# Substitutions in a minibinder against a BFN domain-containing protein

The target is a BFN domain-containing protein, possibly just one domain of it.

Target sequence: MSLRQMSIQGLHRCRKACKTALILDSSAGWKLWIALTREEAHRIASELQIESNRPACRCHANSLYALIEGLLSPGGIGITSVILDASGGDMVVATVKMQTGALDTAATCHTADALALAIRLRVPVFATETLAKLVEAKDAGRRQDPLPADAETASWLDKIKPADFAQ

Starting binder sequence: SVRREYRRFMARLEEIYAKRPGGARRMRDARRFGDRALDRLLADPGYSADDIYDFVMDLKAFVRNPRDMLPFLN

Computed backbone of the complex, before any changes:
Amino acid sequence: MSLRQMSIQGLHRCRKACKTALILDSSAGWKLWIALTREEAHRIASELQIESNRPACRCHANSLYALIEGLLSPGGIGITSVILDASGGDMVVATVKMQTGALDTAATCHTADALALAIRLRVPVFATETLAKLVEAKDAGRRQDPLPADAETASWLDKIKPADFAQ
Amino acid sequence: SVRREYRRFMARLEEIYAKRPGGARRMRDARRFGDRALDRLLADPGYSADDIYDFVMDLKAFVRNPRDMLPFLN
């Protein structure tokens, strides 16, 4: 089973869509983009110690990830890596690999939380070959992305206001 | 409601795309993106006006330039 080592490049914020993604670089040169909810992006940013106009220091120190970190050493548990894999629905799933004494164990985990742990604990992140092939195939398909909206469509879009959806 | 206005948005978009070369693909991509975004919004029963704002802006951004939004499609 051939794993690809991943490194966390950082957060990318798409201002047009009000969306944030975590970008990971593979050793093979491709990139993995993991879309984050607002809450997930906040937690990841806190673990990366990325600037915030907030008292993030207390939130970082008191997070569930800090609690988990504080339990590992006294419990004799070592998190050794995080493995990212593809599921059948084009989803990225995460497995946290652990060692307890002589036993190797693993647990599935929400991808954002597994990555937050990996950042905090500075453990390696890997992608499976299956995920790598999926990402490479999607990158090849993206070269044929459709053109932007024409002027008529753009004018129609400009008339649509978010408040109309709340009524 | 959000669901009703989403249906109106998508119905109008379908009319627009029916007259374009490649419109069926554009419509499939927009429906996939929008349906997922709507499901995510409605899965949290406490969603706010800010969540609705983000949903609508994402939808508009996707239609305006899908290439900008493809990293966020999944």
């Amino acid at each position: 089973m051939s794993l690809r080592q991943m490194s966390i490049q950082g957060l990318h914020r798409c201002r047009k869509a009000c969306k944030t993604a975590l970008i990971l670089d593979s050793s093979a040169g491709w990139k993995l983009w993991i879309a984050l909810t607002r809450e997930e992006a906040h937690r990841i940013a806190s673990e990366l110690q990325i600037e915030s106009n907030r008292p993030a220091c207390r939130c970082h120190a008191n997070s569930l990830y800090a609690l988990i970190e504080g339990l590992l050493s006294p419990g004799g548990i070592g998190i050794t890596s995080v493995i990212l894999d593809a599921s059948g629905g084009d989803m990225v799933v995460a497995t946290v690999k652990m060692q307890t004494g002589a036993l190797d164990t693993a647990a599935t985990c929400h991808t954002a939380d597994a990555l937050a742990l990996a950042i905090r604990l500075r453990v390696p992140v890997f992608a499976t070959e299956t995920l790598a092939k999926l990402v490479e195939a999607k990158d090849a398909g993206r070269r044929q992305d459709p053109l932007p909206a024409d002027a008529e469509t753009a004018s129609w879009l400009d008339k649509i206001k978010p408040a109309d959806f709340a009524q | 409601s959000v669901r009703r206005e989403y249906r109106r948005f998508m119905a109008r978009l379908e009319e627009i795309y029916a007259k374009r070369p490649g419109g069926a693909r554009r419509m499939r991509d927009a429906r996939r993106f929008g349906d997922r975004a709507l499901d995510r919004l409605l899965a949290d029963p406490g969603y706010s006006a800010d969540d609705i704002y983000d949903f609508v802006m994402d939808l508009k951004a996707f239609v305006r330039n899908p290439r900008d939004m493809l990293p966020f499609l999944n």

Every structure and binding outcome described here comes from a computational prediction, with nothing measured experimentally.

## F9R

The F9R mutant is about as likely to bind as the starting design, by the model. In the binder's first helix, Phe9 packs against the target's Trp156, Leu157 and Ile160. Arginine gives up Leu157 but keeps the other contacts, hydrogen-bonds to the Trp156 backbone and forms a salt bridge with the target's Asp164. The pose shifts, and the polar gains may offset the lost packing. The starting design remains the running best.

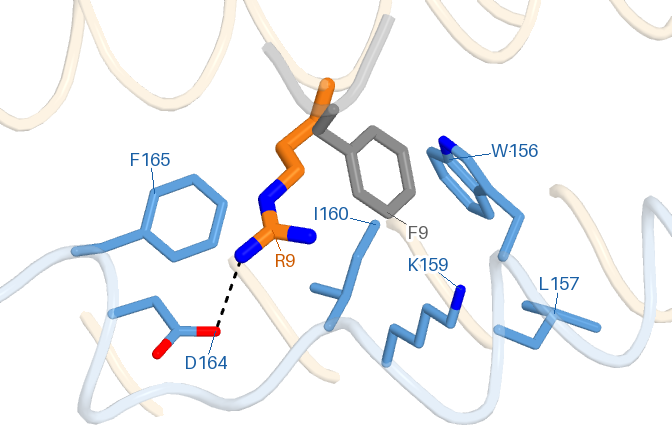
F9R near the target's Trp156, Leu157, Ile160 and Asp164, with the old side chain in gray, the new one in orange and target residues in blue. These views use one predicted model apiece and draw its polar contacts as dashes; the text counts only contacts that most of the models share.

## V63F

With V63F, in the binder's third helix, predicted binding is essentially unchanged. Valine and phenylalanine both rest on the target's Leu157, while the binder's Lys60 and Arg64 lose their packing on that leucine. The larger ring seems only to redistribute contact, and it is not kept.

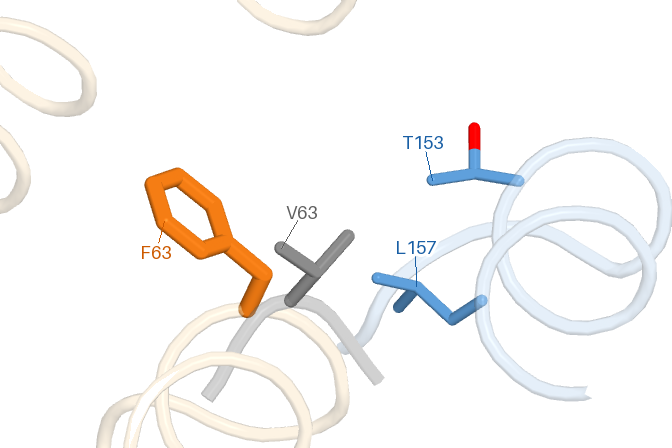
V63F with the target's Thr153 and Leu157.

## L70A

L70A leaves the modelled interaction about as strong as before. Leu70, in the binder's C-terminal loop, packs against the target's Arg142, and alanine still does. A small nonpolar group appears sufficient here, but brings no advantage, so leucine stays.

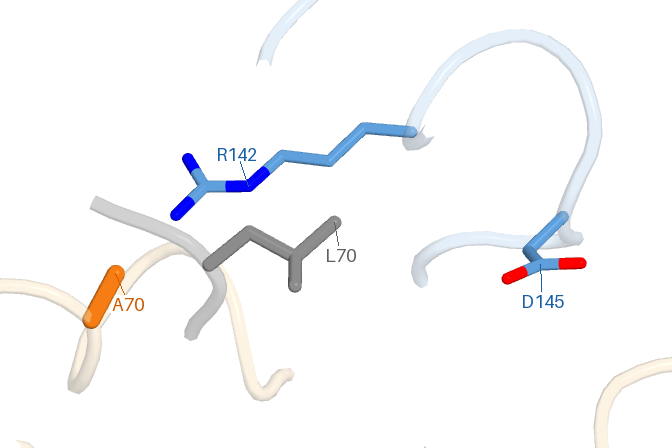
L70A beside the target's Arg142 and Asp145.

## S1L

S1L is predicted to weaken binding. The binder's N-terminal Ser1 makes a backbone-to-backbone hydrogen bond with the target's Gln167, whereas the mutant cannot be placed on the target with confidence. Leucine could make the same backbone bond, so the contacts do not explain the result. Serine stays.

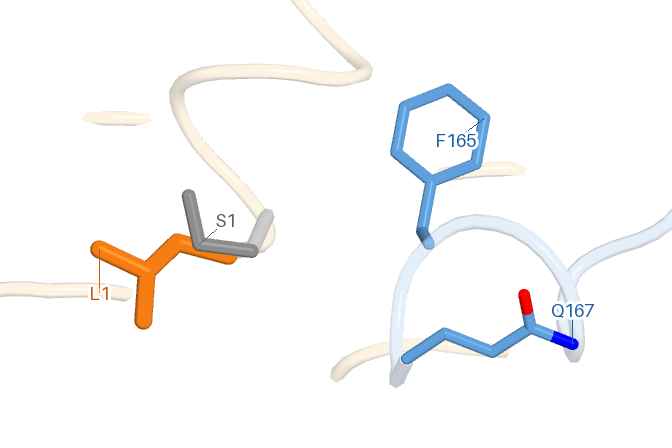
S1L near the target's Phe165 and Gln167, with the mutant overlaid on the earlier design's pose.

## F72L

The modelled interaction gets stronger with F72L. In the binder's C-terminal loop, Phe72 lies against the target's Cys14, Lys19, Ala21 and Ala35. Leucine sits instead on the strand residues Trp33 and Ala35. The binder's Leu73 also gains packing on the target's Leu134, and its Arg36 forms a salt bridge with the target's Asp90. The smaller, branched side chain may let the tail settle better against this hydrophobic surface. This mutant becomes the running best.

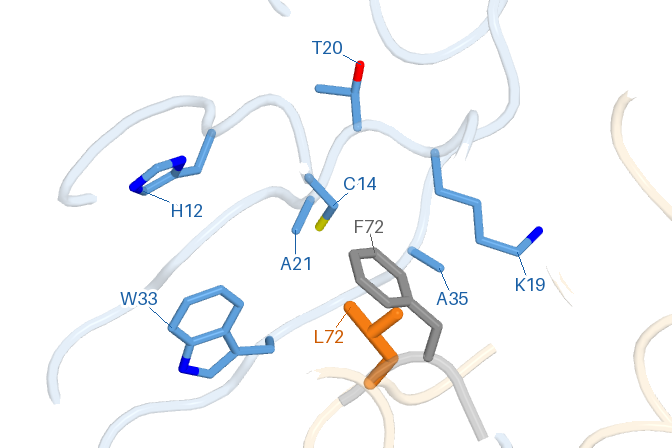
F72L among the target's Cys14, Lys19, Ala21, Trp33 and Ala35.

## R64V

R64V makes no appreciable difference to predicted binding. Arg64, ending the binder's third helix, packs on the target's Leu157, pairs with Asp158 and makes a backbone hydrogen bond with Ala149. Valine replaces all this with a backbone bond to the target's Leu147. As the pose shifts, the binder's N-terminus lets go, while its Ile16 and Tyr17 reach the target's Thr153, perhaps in compensation. Arginine is retained.

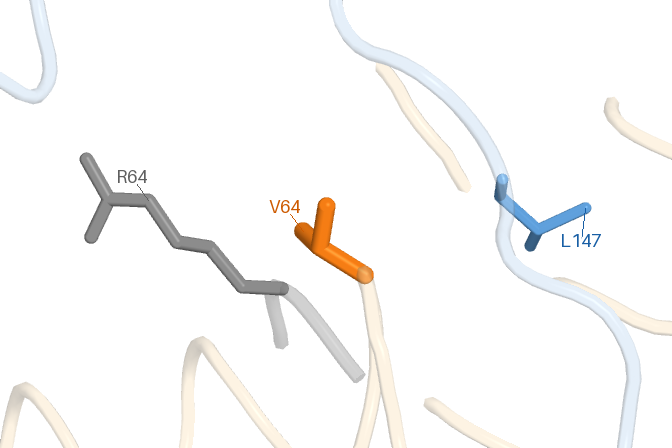
R64V beside the target's Leu147, with the old binder overlaid on the new pose.

## R67M

By the model, the R67M mutant is less likely to bind than the running best. The binder's loop residue Arg67 packs against the target's Arg142 despite their like charges. Methionine removes that repulsion, keeps the packing and adds the target's Pro146. These contacts look favorable and leave the outcome unexplained. The substitution is dropped.

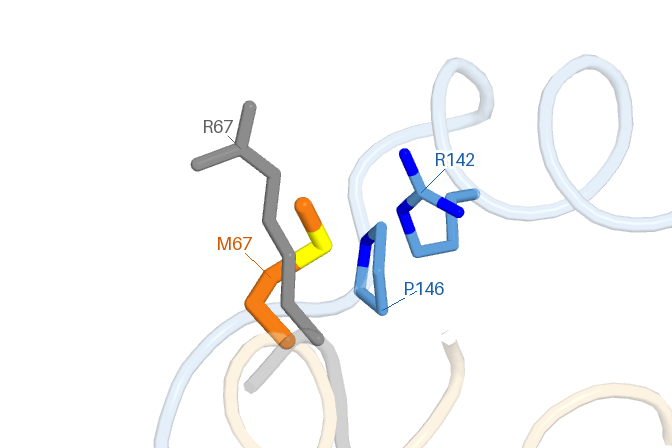
R67M with the target's Arg142 and Pro146.

## A37S

A37S, in the binder's second helix, is predicted to strengthen binding. Ala37 has no steady contact with the target, and serine only grazes its Lys19. Nearby, however, the binder's Phe33 now packs on Lys19 and its Asp58 on the target's Cys18, and the binder's Arg25 hydrogen-bonds to the target's Gln144 backbone. The benefit is probably indirect, through a small adjustment against this target loop. Ser37 joins Leu72 in the running best.

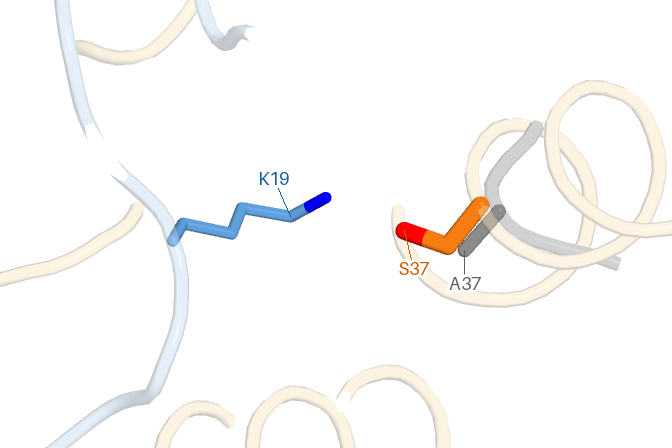
A37S next to the target's Lys19.

## N65D

N65D makes the binder more likely to bind, by the model. Asn65, just past the binder's third helix, only brushes the target's Pro148, and aspartate has no lasting target contact. Further along the loop, though, the binder's Asp68 gains a hydrogen bond to the target's His12 and packs on His12 and Cys14. Asp65 may favor a loop shape that presents Asp68, outweighing losses such as the salt bridge from the binder's Asp58 to the target's Lys19. It is carried forward with Leu72 and Ser37.

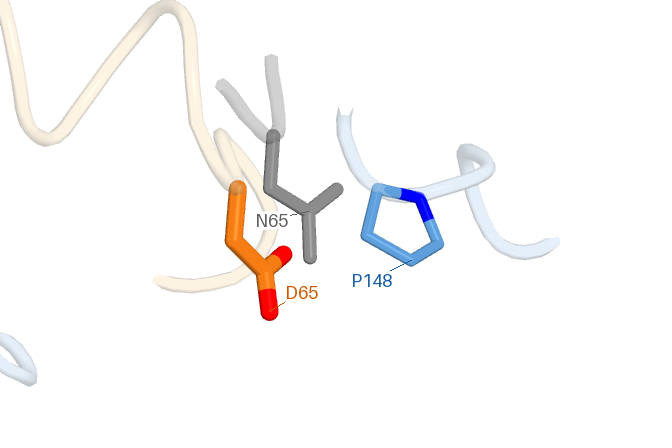
N65D near the target's Pro148.

## F9D

With F9D, the modelled interaction gets weaker. Like arginine earlier, aspartate at binder position 9 keeps contact with the target's Trp156 and Ile160 and loses Leu157. Unlike arginine, it gains no hydrogen bond or salt bridge in return. A short, charged side chain probably covers this hydrophobic patch poorly, so Phe9 stays.

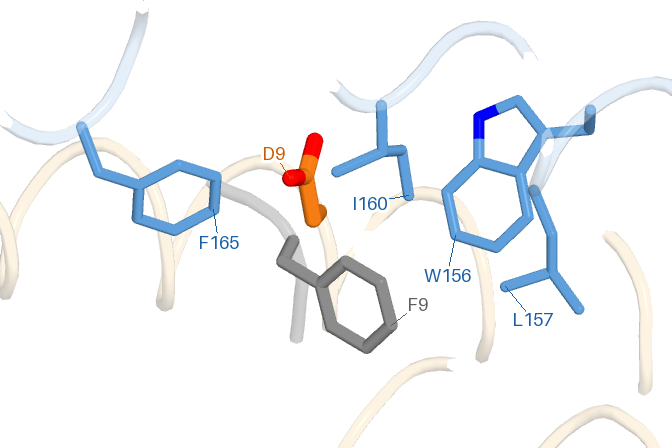
F9D against the target's Trp156, Leu157, Ile160 and Phe165.

## L70E

The L70E mutant is far less likely to bind, by the model. In the running best, the binder's Leu70 packs on the target's Arg142 and Pro146. Glutamate loses this packing and, rather than pairing with the arginine, lands near the target's negatively charged Asp145. Since alanine was tolerated in an earlier background, charge is a likelier cause than the loss of leucine's bulk. Glutamate is not adopted.

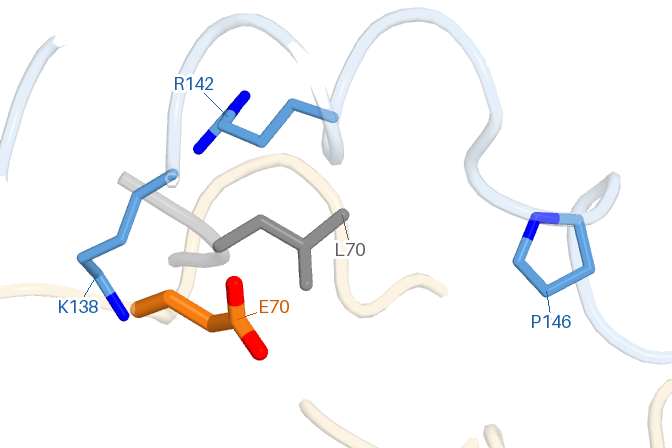
L70E with the target's Lys138, Arg142 and Pro146.

## R32K

Predicted binding holds roughly steady with R32K. Arg32, in the binder's second helix, forms a salt bridge with the target's Asp90, which lysine scarcely reaches. That bridge seems dispensable, perhaps because the binder's Arg36 also engages Asp90. The running best is unchanged.

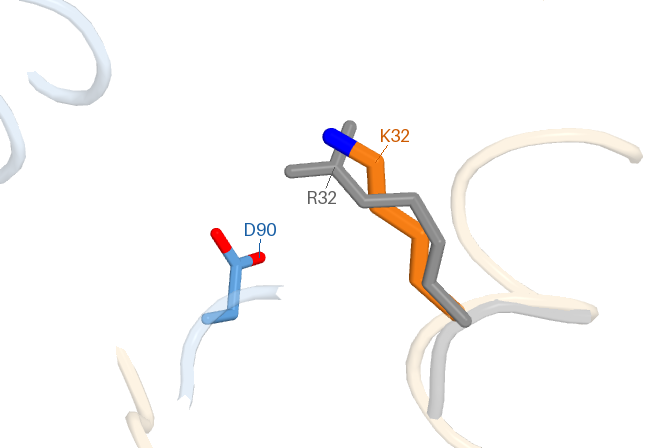
R32K beside the target's Asp90.

## K60A

K60A is predicted to weaken binding greatly. From the binder's third helix, Lys60 packs along the target's Leu157 and Ile160 and hydrogen-bonds to the backbone of both. Alanine retains only a faint contact with Leu157. The pose shifts, and the binder's N-terminus leaves the target's Phe165 and Gln167. Lysine's long chain and terminal amine together appear to anchor this stretch of target, and Lys60 is kept.

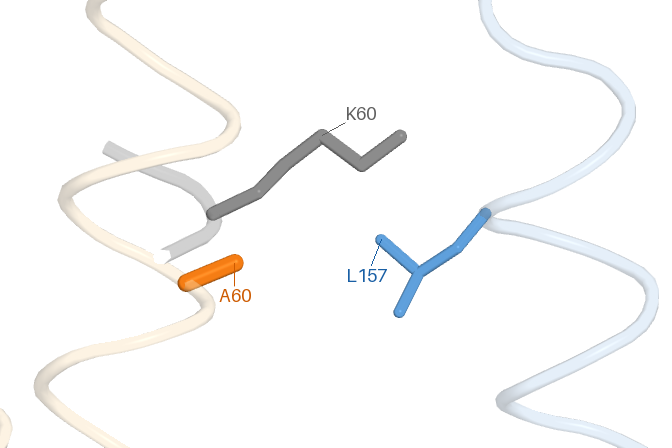
K60A near the target's Leu157, with the old binder overlaid on the new pose.

## F33H

The modelled interaction becomes much weaker with F33H. Phe33, in the binder's second helix, packs against the target's Lys19, which histidine hardly contacts. The binder's Asp58 regains its salt bridge with Lys19 but loses its packing and hydrogen bond with the target's Cys18. A smaller, more polar ring is probably a poorer partner for the lysine's hydrocarbon chain. Phenylalanine remains.

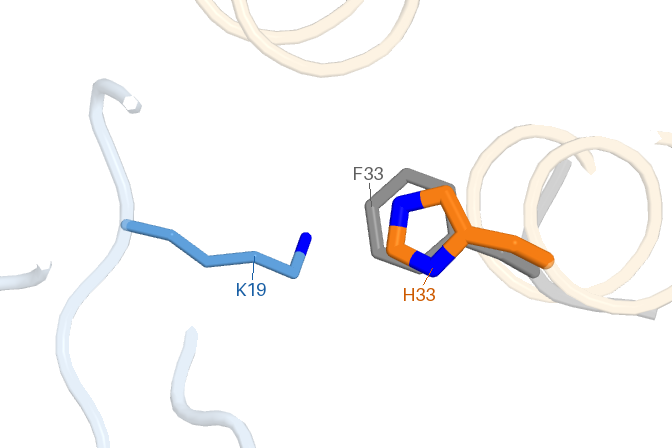
F33H beside the target's Lys19.

## D68I

For D68I, the model gives a much lower likelihood of binding. The binder's loop residue Asp68 hydrogen-bonds to the target's His12 and the Arg15 backbone, and packs on both and on Cys14. Isoleucine cannot make those side-chain hydrogen bonds and only skims the target's Cys14, Trp33, Ala35 and Lys138. The pose shifts, consistent with the loss of a polar anchor. Asp68 is retained.

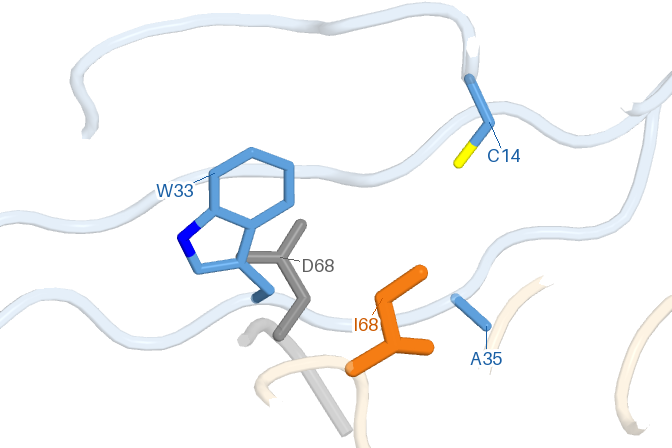
D68I with the target's Cys14, Trp33 and Ala35, the old binder being overlaid on the new pose.

## R12D

R12D neither strengthens nor weakens the modelled interaction appreciably. Arg12, in the binder's first helix, packs on the target's Trp156, and aspartate does too. Charge seems to matter little at this position, and the running best keeps its arginine.

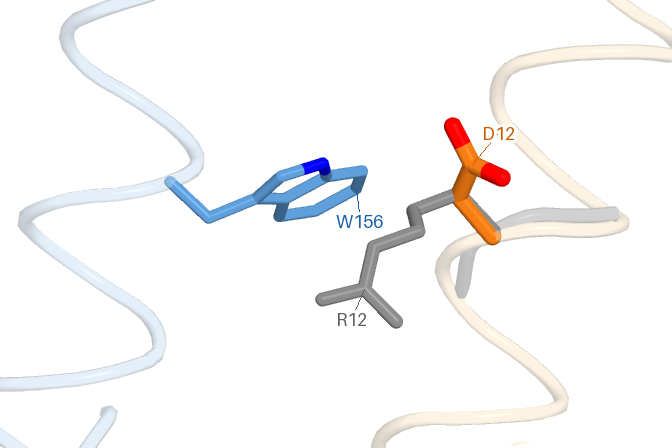
R12D against the target's Trp156.

## The design with A37S, N65D and F72L

The best design overall carries A37S, N65D and F72L. By the model, it is far more likely to bind than the starting design, and its interface is predicted with confidence.

Final binder sequence: SVRREYRRFMARLEEIYAKRPGGARRMRDARRFGDRSLDRLLADPGYSADDIYDFVMDLKAFVRDPRDMLPLLN

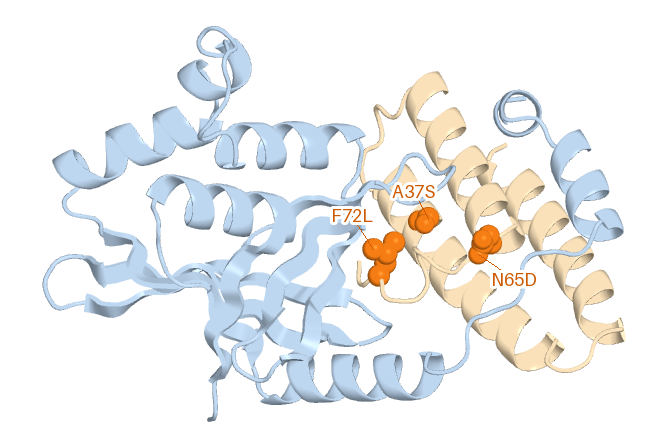
The final complex, with the target in pale blue, the binder in pale orange and the side chains that differ from the start as orange spheres.

## What this target wants

The predictions favor hydrophobic cover for the target's Trp156, Leu157, Ile160, Pro162 and Phe165, supplied by binder residues including Phe9, Leu13, Ile16, Phe55 and Val56. Arginine can stand in at binder position 9, whereas aspartate is disfavored. Binder position 60 needs a long side chain that both packs and donates hydrogen bonds, as lysine does.

Around the target's His12 to Lys19, the model favors a hydrogen-bond acceptor such as aspartate at binder position 68 and a nonpolar ring at 33. The binder's Ser37 and Asp65 appear to help indirectly. In the binder's tail, leucine suits position 72 better than phenylalanine, lying on the target's Ala21, Trp33 and Ala35, while Leu73 and Asn74 add backbone hydrogen bonds. Binder position 70 is best kept nonpolar, though it can be small.

Binder positions 12, 32, 63 and 64 tolerate the substitutions tried. The predictions argue most strongly against shortening Lys60, or placing isoleucine at 68, histidine at 33 or glutamate at 70. They also disfavor leucine at 1 and methionine at 67, for reasons the contacts do not reveal.